Target, an HMA domain-containing protein from flowering plants (Mesangiospermae): MSEKYCCMVMRINVDCNSCCRKLRRIILRMKAIENHMIEKQQRRVFVFGRFEPGDVAIKIKKKMNRRVEILEVQEMEGEAQNEGE

Starting minibinder, 66 residues: NRPFSAREQVAIMGPFAERVFLREMPGMSRRAAEREARRRVREFAREFRRQLREVAREESEAAANN

Co-folded model of the target and the binder:
Amino acid sequence: MSEKYCCMVMRINVDCNSCCRKLRRIILRMKAIENHMIEKQQRRVFVFGRFEPGDVAIKIKKKMNRRVEILEVQEMEGEAQNEGE
Amino acid sequence: NRPFSAREQVAIMGPFAERVFLREMPGMSRRAAEREARRRVREFAREFRRQLREVAREESEAAANN
């Protein structure tokens, strides 16, 4: 039985630098999130880790006090098959 | 609870990001989207680990609560 991992992309209005910094701090304090990519120009954020997608989206919505829309979620299991295990 | 390496994150997040990039930029070739997705994920994986150490230090000092 392998660990489940989740990739999620959300739309959130972060079109200024201070909004992006706030979002980044919120994400970095969620230990379940292993990585993120904030795309300010596209108003979206990618997150990766071992989390429930709804829980993360709700927490970000509450802490940012603005709408968050889940655009896509992909759950995966096991390790990736790449060189260098 | 070891975080994934940059290589592992590229393997896992790369295809996901590539699909999103292709949808957002239909003029981009699949190869270009894959390359950009790998580059972006690798870059953020390196920065993420550095920034995690920074936040952990801040949490130890500031909050102490929980």

The site covers a face of the target's β-sheet and the helix beside it. Binder helix 1 lies across the sheet, against target C7, V9, F46 and F48, with salt bridges to target E72 and R44. Binder helix 2 follows the target strand from E34 to E39 and reaches target R24 and L28 on the helix. The binder's N-terminal loop sits near target Y5 and E34. All structures and binding outcomes here are computed predictions, not measurements. Each design is compared with the parent sequence, meaning the best one so far.

R2H vs. the parent sequence: predicted to be about equivalent. Binder R2, in the N-terminal loop, only grazes target E34 and R50, and histidine keeps just the marginal contact with E34. The backbone hydrogen bond from binder F4 to target E34 disappears at no evident cost. The mutation is not kept.

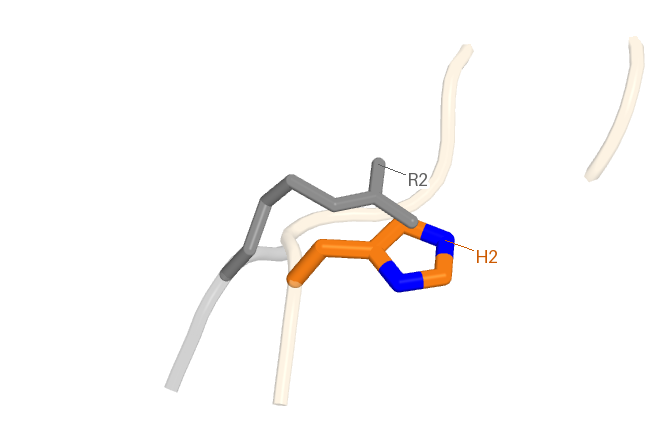
R2H, with the old side chain gray and the new one orange; target residues, blue in the close-ups, are too distant to be drawn here. Throughout, dashed lines are the polar contacts of just the one model drawn; the text counts only contacts that most of the models share.

Per the model, binding after F16L moves downward relative to the parent sequence. Binder F16, on helix 1, spreads its ring over target C7, M8, V9, F46, E72 and Q74. The leucine variant cannot be placed reliably, so its contacts are unknown. A shorter, branched side chain plausibly fails to span this broad patch of sheet. F16 stays.

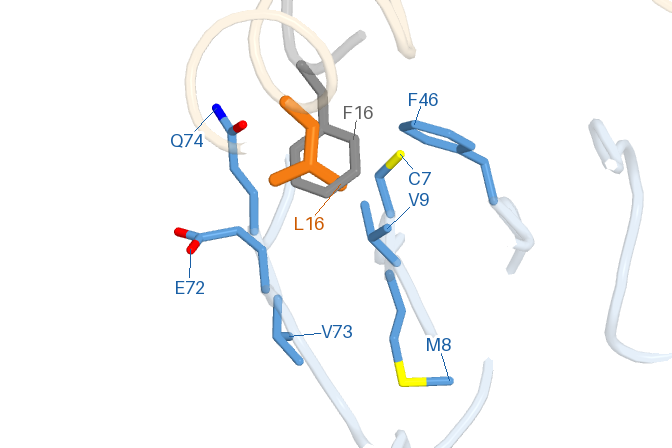
F16L beside target C7, M8, V9, F46, E72 and Q74.

With F4Y/I12P/F16Y, the binder is expected to bind the target far less avidly. In the parent sequence, loop residue F4 rests on target Y5 and F48, I12 on target F48 and M76, and F16 on the sheet. No trustworthy pose emerges for the variant. Proline may distort helix 1, and the added hydroxyls may be costly to bury, but the effects cannot be separated. None is kept.

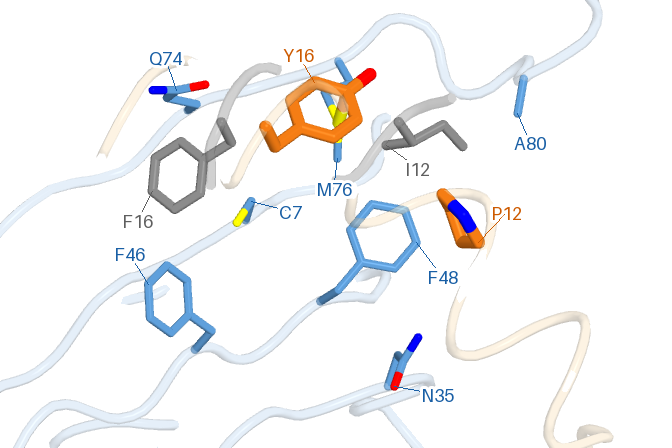
F16Y and I12P with target C7, F46, F48, Q74 and M76.

If F16M/F21E/E58D is introduced, the computed verdict for binding is no real change. Binder M16 still covers target C7, M8, V9 and E72. Further along helix 1, E21 trades packing on target F46 for a salt bridge with target R44, while D58 on helix 2 loses the bridge to target R25. The pose shifts, bringing binder A17 and F44 onto target F46. Long, flexible methionine seems able to replace the ring in this setting, though gains and losses may cancel. The parent sequence stands.

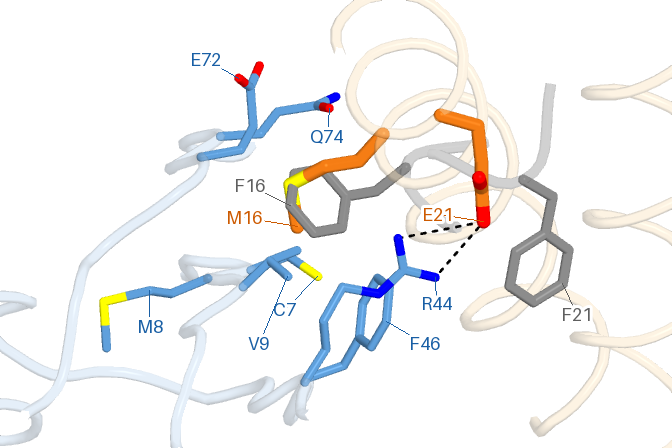
F16M and F21E with target C7, V9, R44, F46 and E72.

Predicted affinity for the A11T/F44N variant stays about the same. Binder A11, on helix 1, only brushes target A80, and threonine finds no lasting partner. On helix 2, N44 lies against target M37 as F44 does. Binder R40 joins it there, while binder M13 leaves target C7. A ring at binder position 44 appears dispensable in this background. Neither mutation is carried forward.

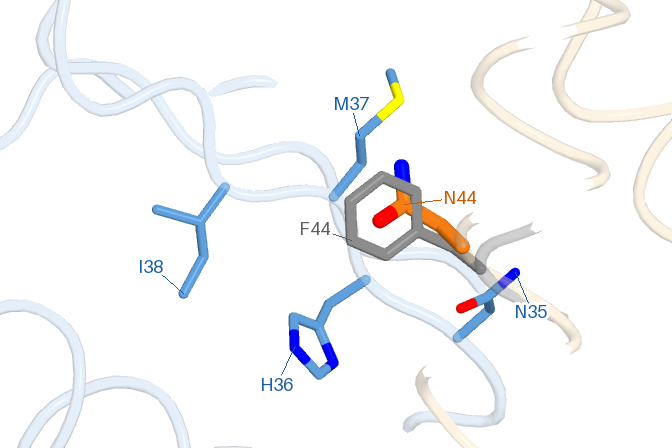
F44N next to target N35, H36, M37 and I38.

The binder is changed by F16M/V20K/F21D. What follows for predicted binding is severe impairment. All three original residues sit on helix 1 and touch target F46, and the variant has no dependable placement. Since M16 is tolerated in an earlier combination, suspicion falls on the new charges beside an aromatic surface, although neither is tested alone. The parent sequence is unchanged.

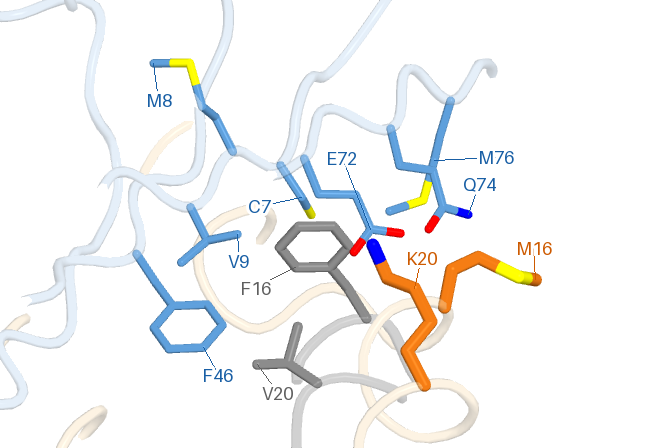
F16M and V20K, laid onto the parent pose, with target C7, V9, F46 and E72.

F48L/V55L vs. the parent sequence: predicted to be stronger. Both positions are on helix 2. Binder F48 lies against target L28, E34, N35 and H36, whereas L48 settles on target M37. Binder V55 hardly reaches target L28, whereas L55 packs against both R24 and L28. Binder A17 gains target F46, while the F4 hydrogen bond and E58 salt bridge of the binder are lost. The helix may seat better with its nonpolar bulk redistributed, but the credit belongs to the pair. Both mutations enter the parent sequence.

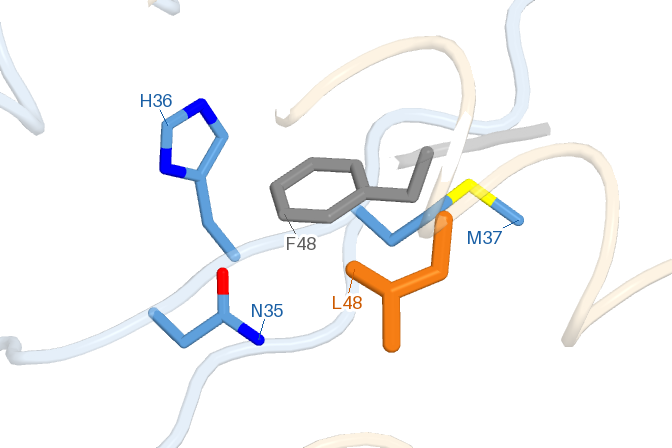
F48L, with the two binders superposed, near target N35, H36 and M37.

Per the model, binding after R2S moves upward. In the current parent sequence, R2 has no stable contact with the target. Serine hydrogen-bonds to target E34, and neighbouring binder P3 comes to rest on target Y5. Binder Q51 also gains a hydrogen bond to the backbone of target H36. A small hydrogen-bond donor probably lets the loop approach more closely than arginine or histidine does. S2 is carried forward.

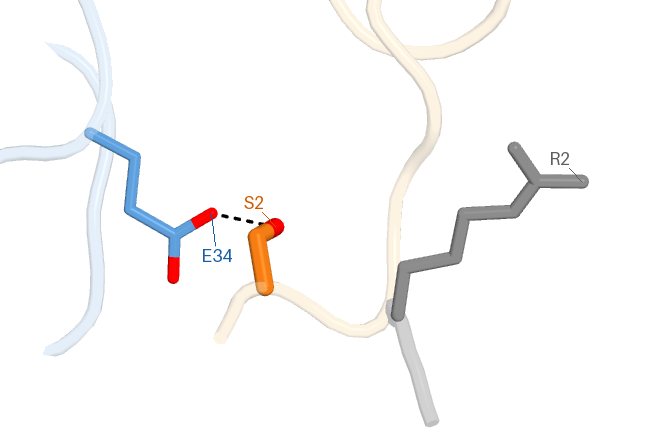
R2S, with the two binders superposed, beside target E34.

With L52M/L55V/E59L, the binder may well bind the target more avidly, according to the prediction. On helix 2, L52 only skims target E34 and N35, while the longer methionine packs against N35. Binder L55, by now scarcely in contact with target L28, returns to valine and meets target R24 and L28. Position 59 has no steady partner before or after. Binder Q9 and M13 also close on target N35 and F16 reaches target V73, while binder F21 draws away from target R44 and F46. Tighter packing around N35 is a plausible cause, though no mutation is isolated. All three are kept.

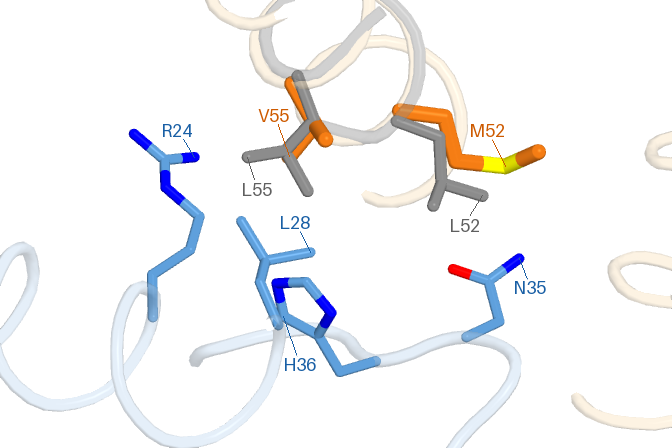
L55V and L52M, with the two binders superposed, near target R24, L28, N35 and H36.

If Q9Y/F44T is introduced, the modelled verdict for binding is a large impairment. Binder Q9, on helix 1, hydrogen-bonds to target N35 and fits against target N35 and F48; tyrosine merely grazes target F46. Binder T44 keeps target M37 but not F46. The loop rearranges too: binder N1 moves to target I27, L28 and M30, while S2 and P3 lose their partners. Given the earlier tolerance of F44N, Q9Y is the likelier culprit, but the backgrounds differ. Both are dropped.

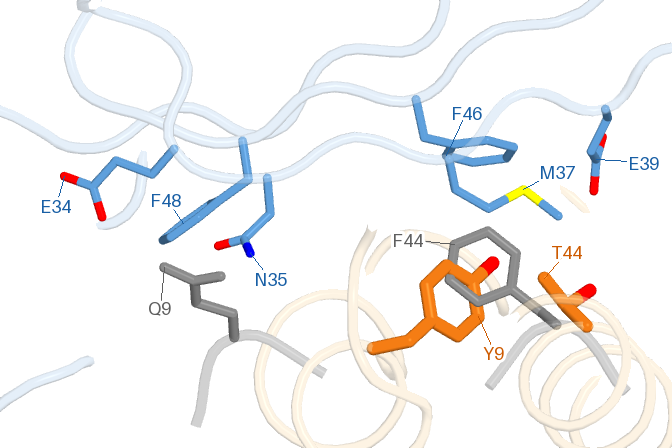
F44T and Q9Y with target E34, N35, M37, F46 and F48.

Predicted affinity for the F21A/L48D variant goes down. Binder position 21 is peripheral with either side chain. Binder D48 keeps leucine's contact with target M37 and adds a salt bridge to target R24 and a hydrogen bond to the backbone of target I38. These contacts do not explain the decline. Partly burying a carboxylate may cost more than they return, and binder S2, F16 and V20 each lose some packing. The parent sequence stands.

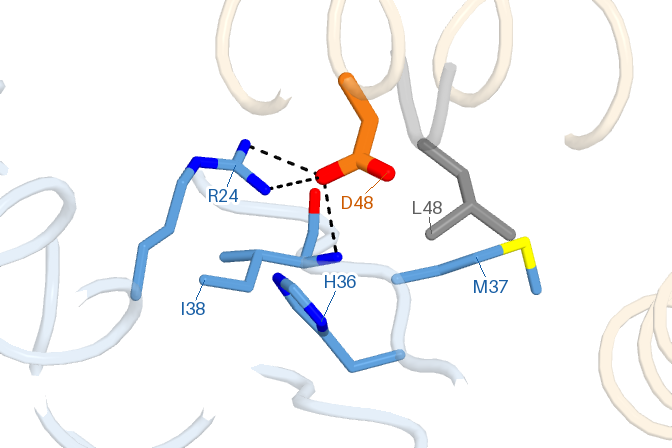
L48D, with the two binders superposed, among target R24, H36, M37 and I38.

The binder is changed by Q9K/F21Q. What follows for computed binding is a steep loss. Binder K9 retains glutamine's contacts with target N35 and F48 and adds a salt bridge to target E34. Binder Q21 gives up the faint contacts of F21, while binder V20 comes off target F46 and S2 packs less against target E34. Such modest changes do not account for so large a drop; perhaps F21 supports its neighbours, or lysine is poorly solvated here. Neither mutation is kept.

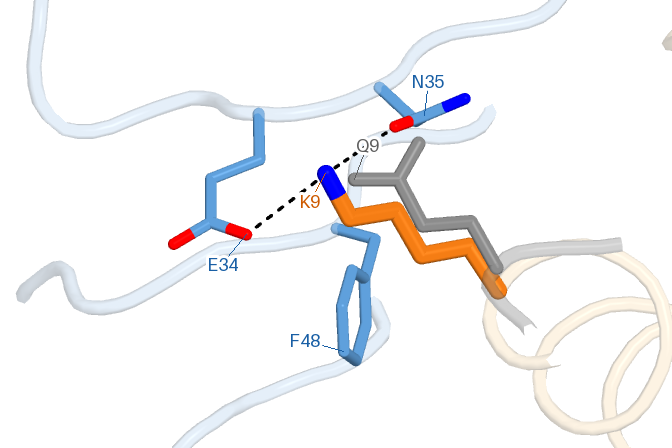
Q9K with target E34, N35 and F48.

F16W/F21V/R23T vs. the parent sequence: predicted to be much weaker. These helix 1 mutations enlarge the ring that covers the sheet, shrink a peripheral side chain and remove an arginine that pairs with target E72. The variant's pose is too uncertain to read. Tryptophan may be too bulky for the patch, and losing the charge pair may add to the damage. The parent sequence is retained.

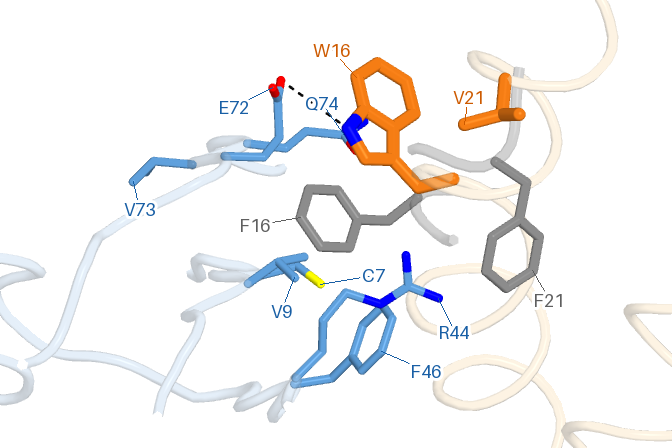
F16W and F21V with target C7, V9, R44, F46 and E72.

Per the model, binding after P15A moves neither up nor down to any clear degree. Neither proline nor alanine at this helix 1 position makes lasting contact with the target. Binder R19 gains packing on target Q74, and binder S2, Q9 and F16 each shed a little. Alanine's greater helix propensity brings no evident benefit, so P15 stays.

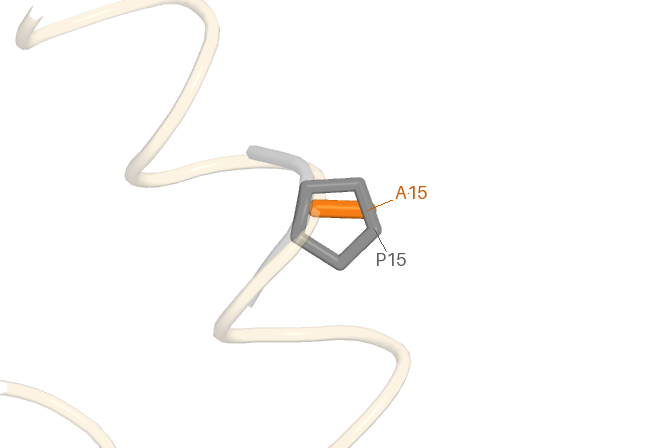
P15A, with no target residue near enough to be drawn.

With F16H, the binder is expected to bind the target far less avidly. Histidine touches target C7 and hydrogen-bonds to target Q74, but gives up phenylalanine's packing on target M8, V9, F46, E72 and V73. This single mutation suggests that a ring is not enough: the patch seems to need broad nonpolar coverage, which methionine can partly supply and a small polar ring cannot. F16 is retained.

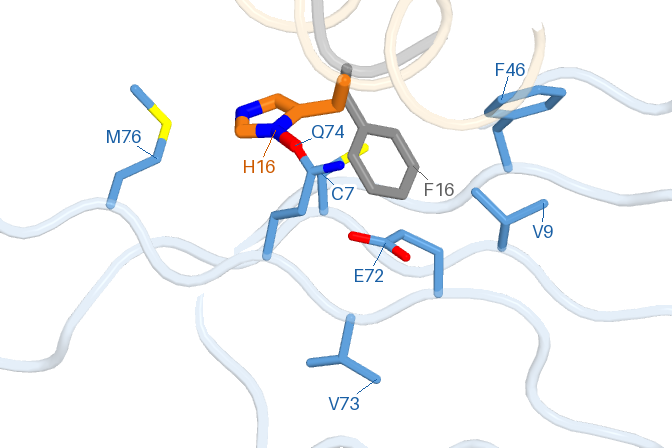
F16H among target C7, V9, F46, E72, V73 and Q74.

If M13L/F16Q is introduced, the predicted verdict for binding is major impairment. Binder M13 stretches from helix 1 across target N35, H36, F46 and F48, whereas leucine makes only glancing contacts. Binder Q16 hydrogen-bonds to the backbone of target C7 and packs on C7 and V9, but leaves target F46, as does binder V20. Uncovering that aromatic surface is a likely cause, and both mutations may contribute. Neither is kept.

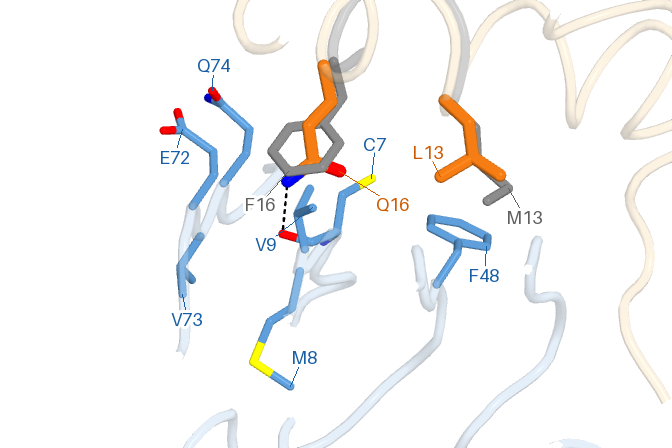
F16Q and M13L with target C7, M8, V9, F48 and Q74.

Predicted affinity for the Q51I variant goes down sharply. Binder Q51, on helix 2, rests on target M37 and, in this parent sequence, hydrogen-bonds to the backbone of target I38. Isoleucine preserves the packing but cannot form the bond, and the salt bridge from binder E54 to target R24 also disappears. The strand's backbone apparently needs a polar partner here. Q51 stays.

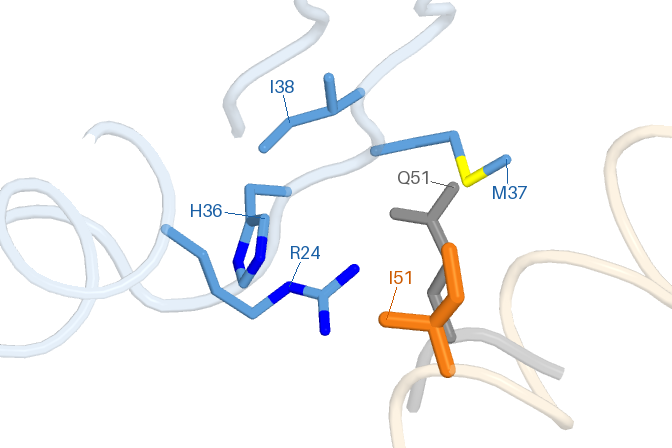
Q51I beside target R24, H36, M37 and I38.

The binder is changed by L48Y. What follows for modelled binding is heavy impairment. Tyrosine keeps leucine's contact with target M37 and adds packing and a hydrogen bond at target N35, so the contacts alone offer no explanation. A large ring may keep helix 2 from seating well, which would agree with the earlier gain when binder F48 is replaced alongside V55L. L48 remains.

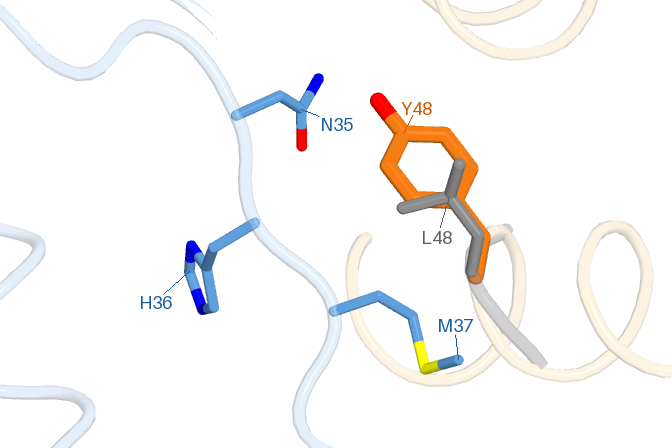
L48Y next to target N35, H36 and M37.

S2P/M52L/A63E vs. the parent sequence: predicted to be weaker. Proline cannot donate serine's hydrogen bond to target E34, and binder P3 slips off target Y5. Binder L52 scarcely reaches target N35, and position 63 on helix 2 has no steady contact either way. Binder Q9 and I12 also lose packing on target F48 and M76, respectively. The mutations at positions 2 and 52 are the probable causes, in unknown proportion. None is kept.

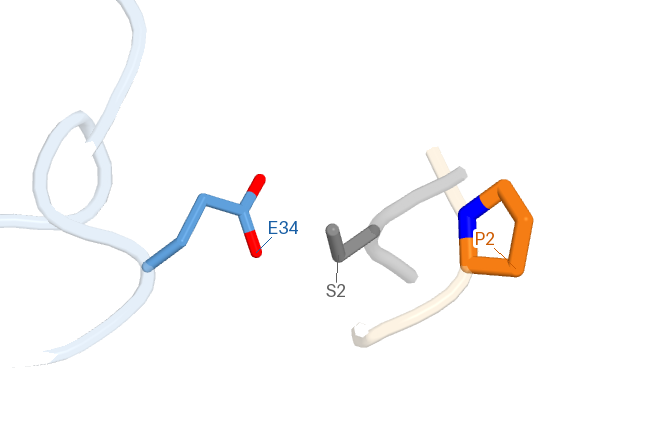
S2P beside target E34.

The best design overall is R2S/F48L/L52M/E59L, predicted to bind far better than the start and modelled with a confident interface: NSPFSAREQVAIMGPFAERVFLREMPGMSRRAAEREARRRVREFARELRRQMREVARELSEAAANN

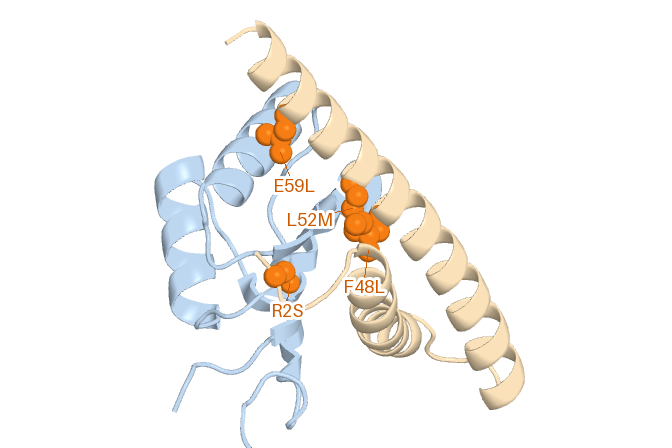
The final complex, with the target pale blue, the binder pale orange and side chains that differ from the start as orange spheres.

The predictions favor a binder that covers the target's sheet with nonpolar side chains from helix 1. Binder F16 is central, spanning the patch around target C7, V9 and F46, with methionine tolerated in one combination. Binder I12, M13, A17 and V20 extend the cover over target F46 and F48. Around it, binder Q9 hydrogen-bonds to target N35, R19 and R23 pair with target E72, and E24 pairs with target R44.

Along the target strand from E34 to I38, they favor a small hydrogen-bond donor at binder position 2, leucine at 48 against target M37, glutamine at 51 to meet the backbone, and probably methionine at 52 against target N35. Binder V55 packs on the target helix, where binder E54 and E58 pair with target R24. They disfavor leucine or polar residues at binder position 16, tyrosine at 48 and isoleucine at 51. On the weaker evidence of combined mutations, they also disfavor proline at 12, lysine at 20, aspartate at 48, and tyrosine or lysine at 9. An added hydrogen bond or salt bridge is, by itself, no sign of better predicted binding to this target.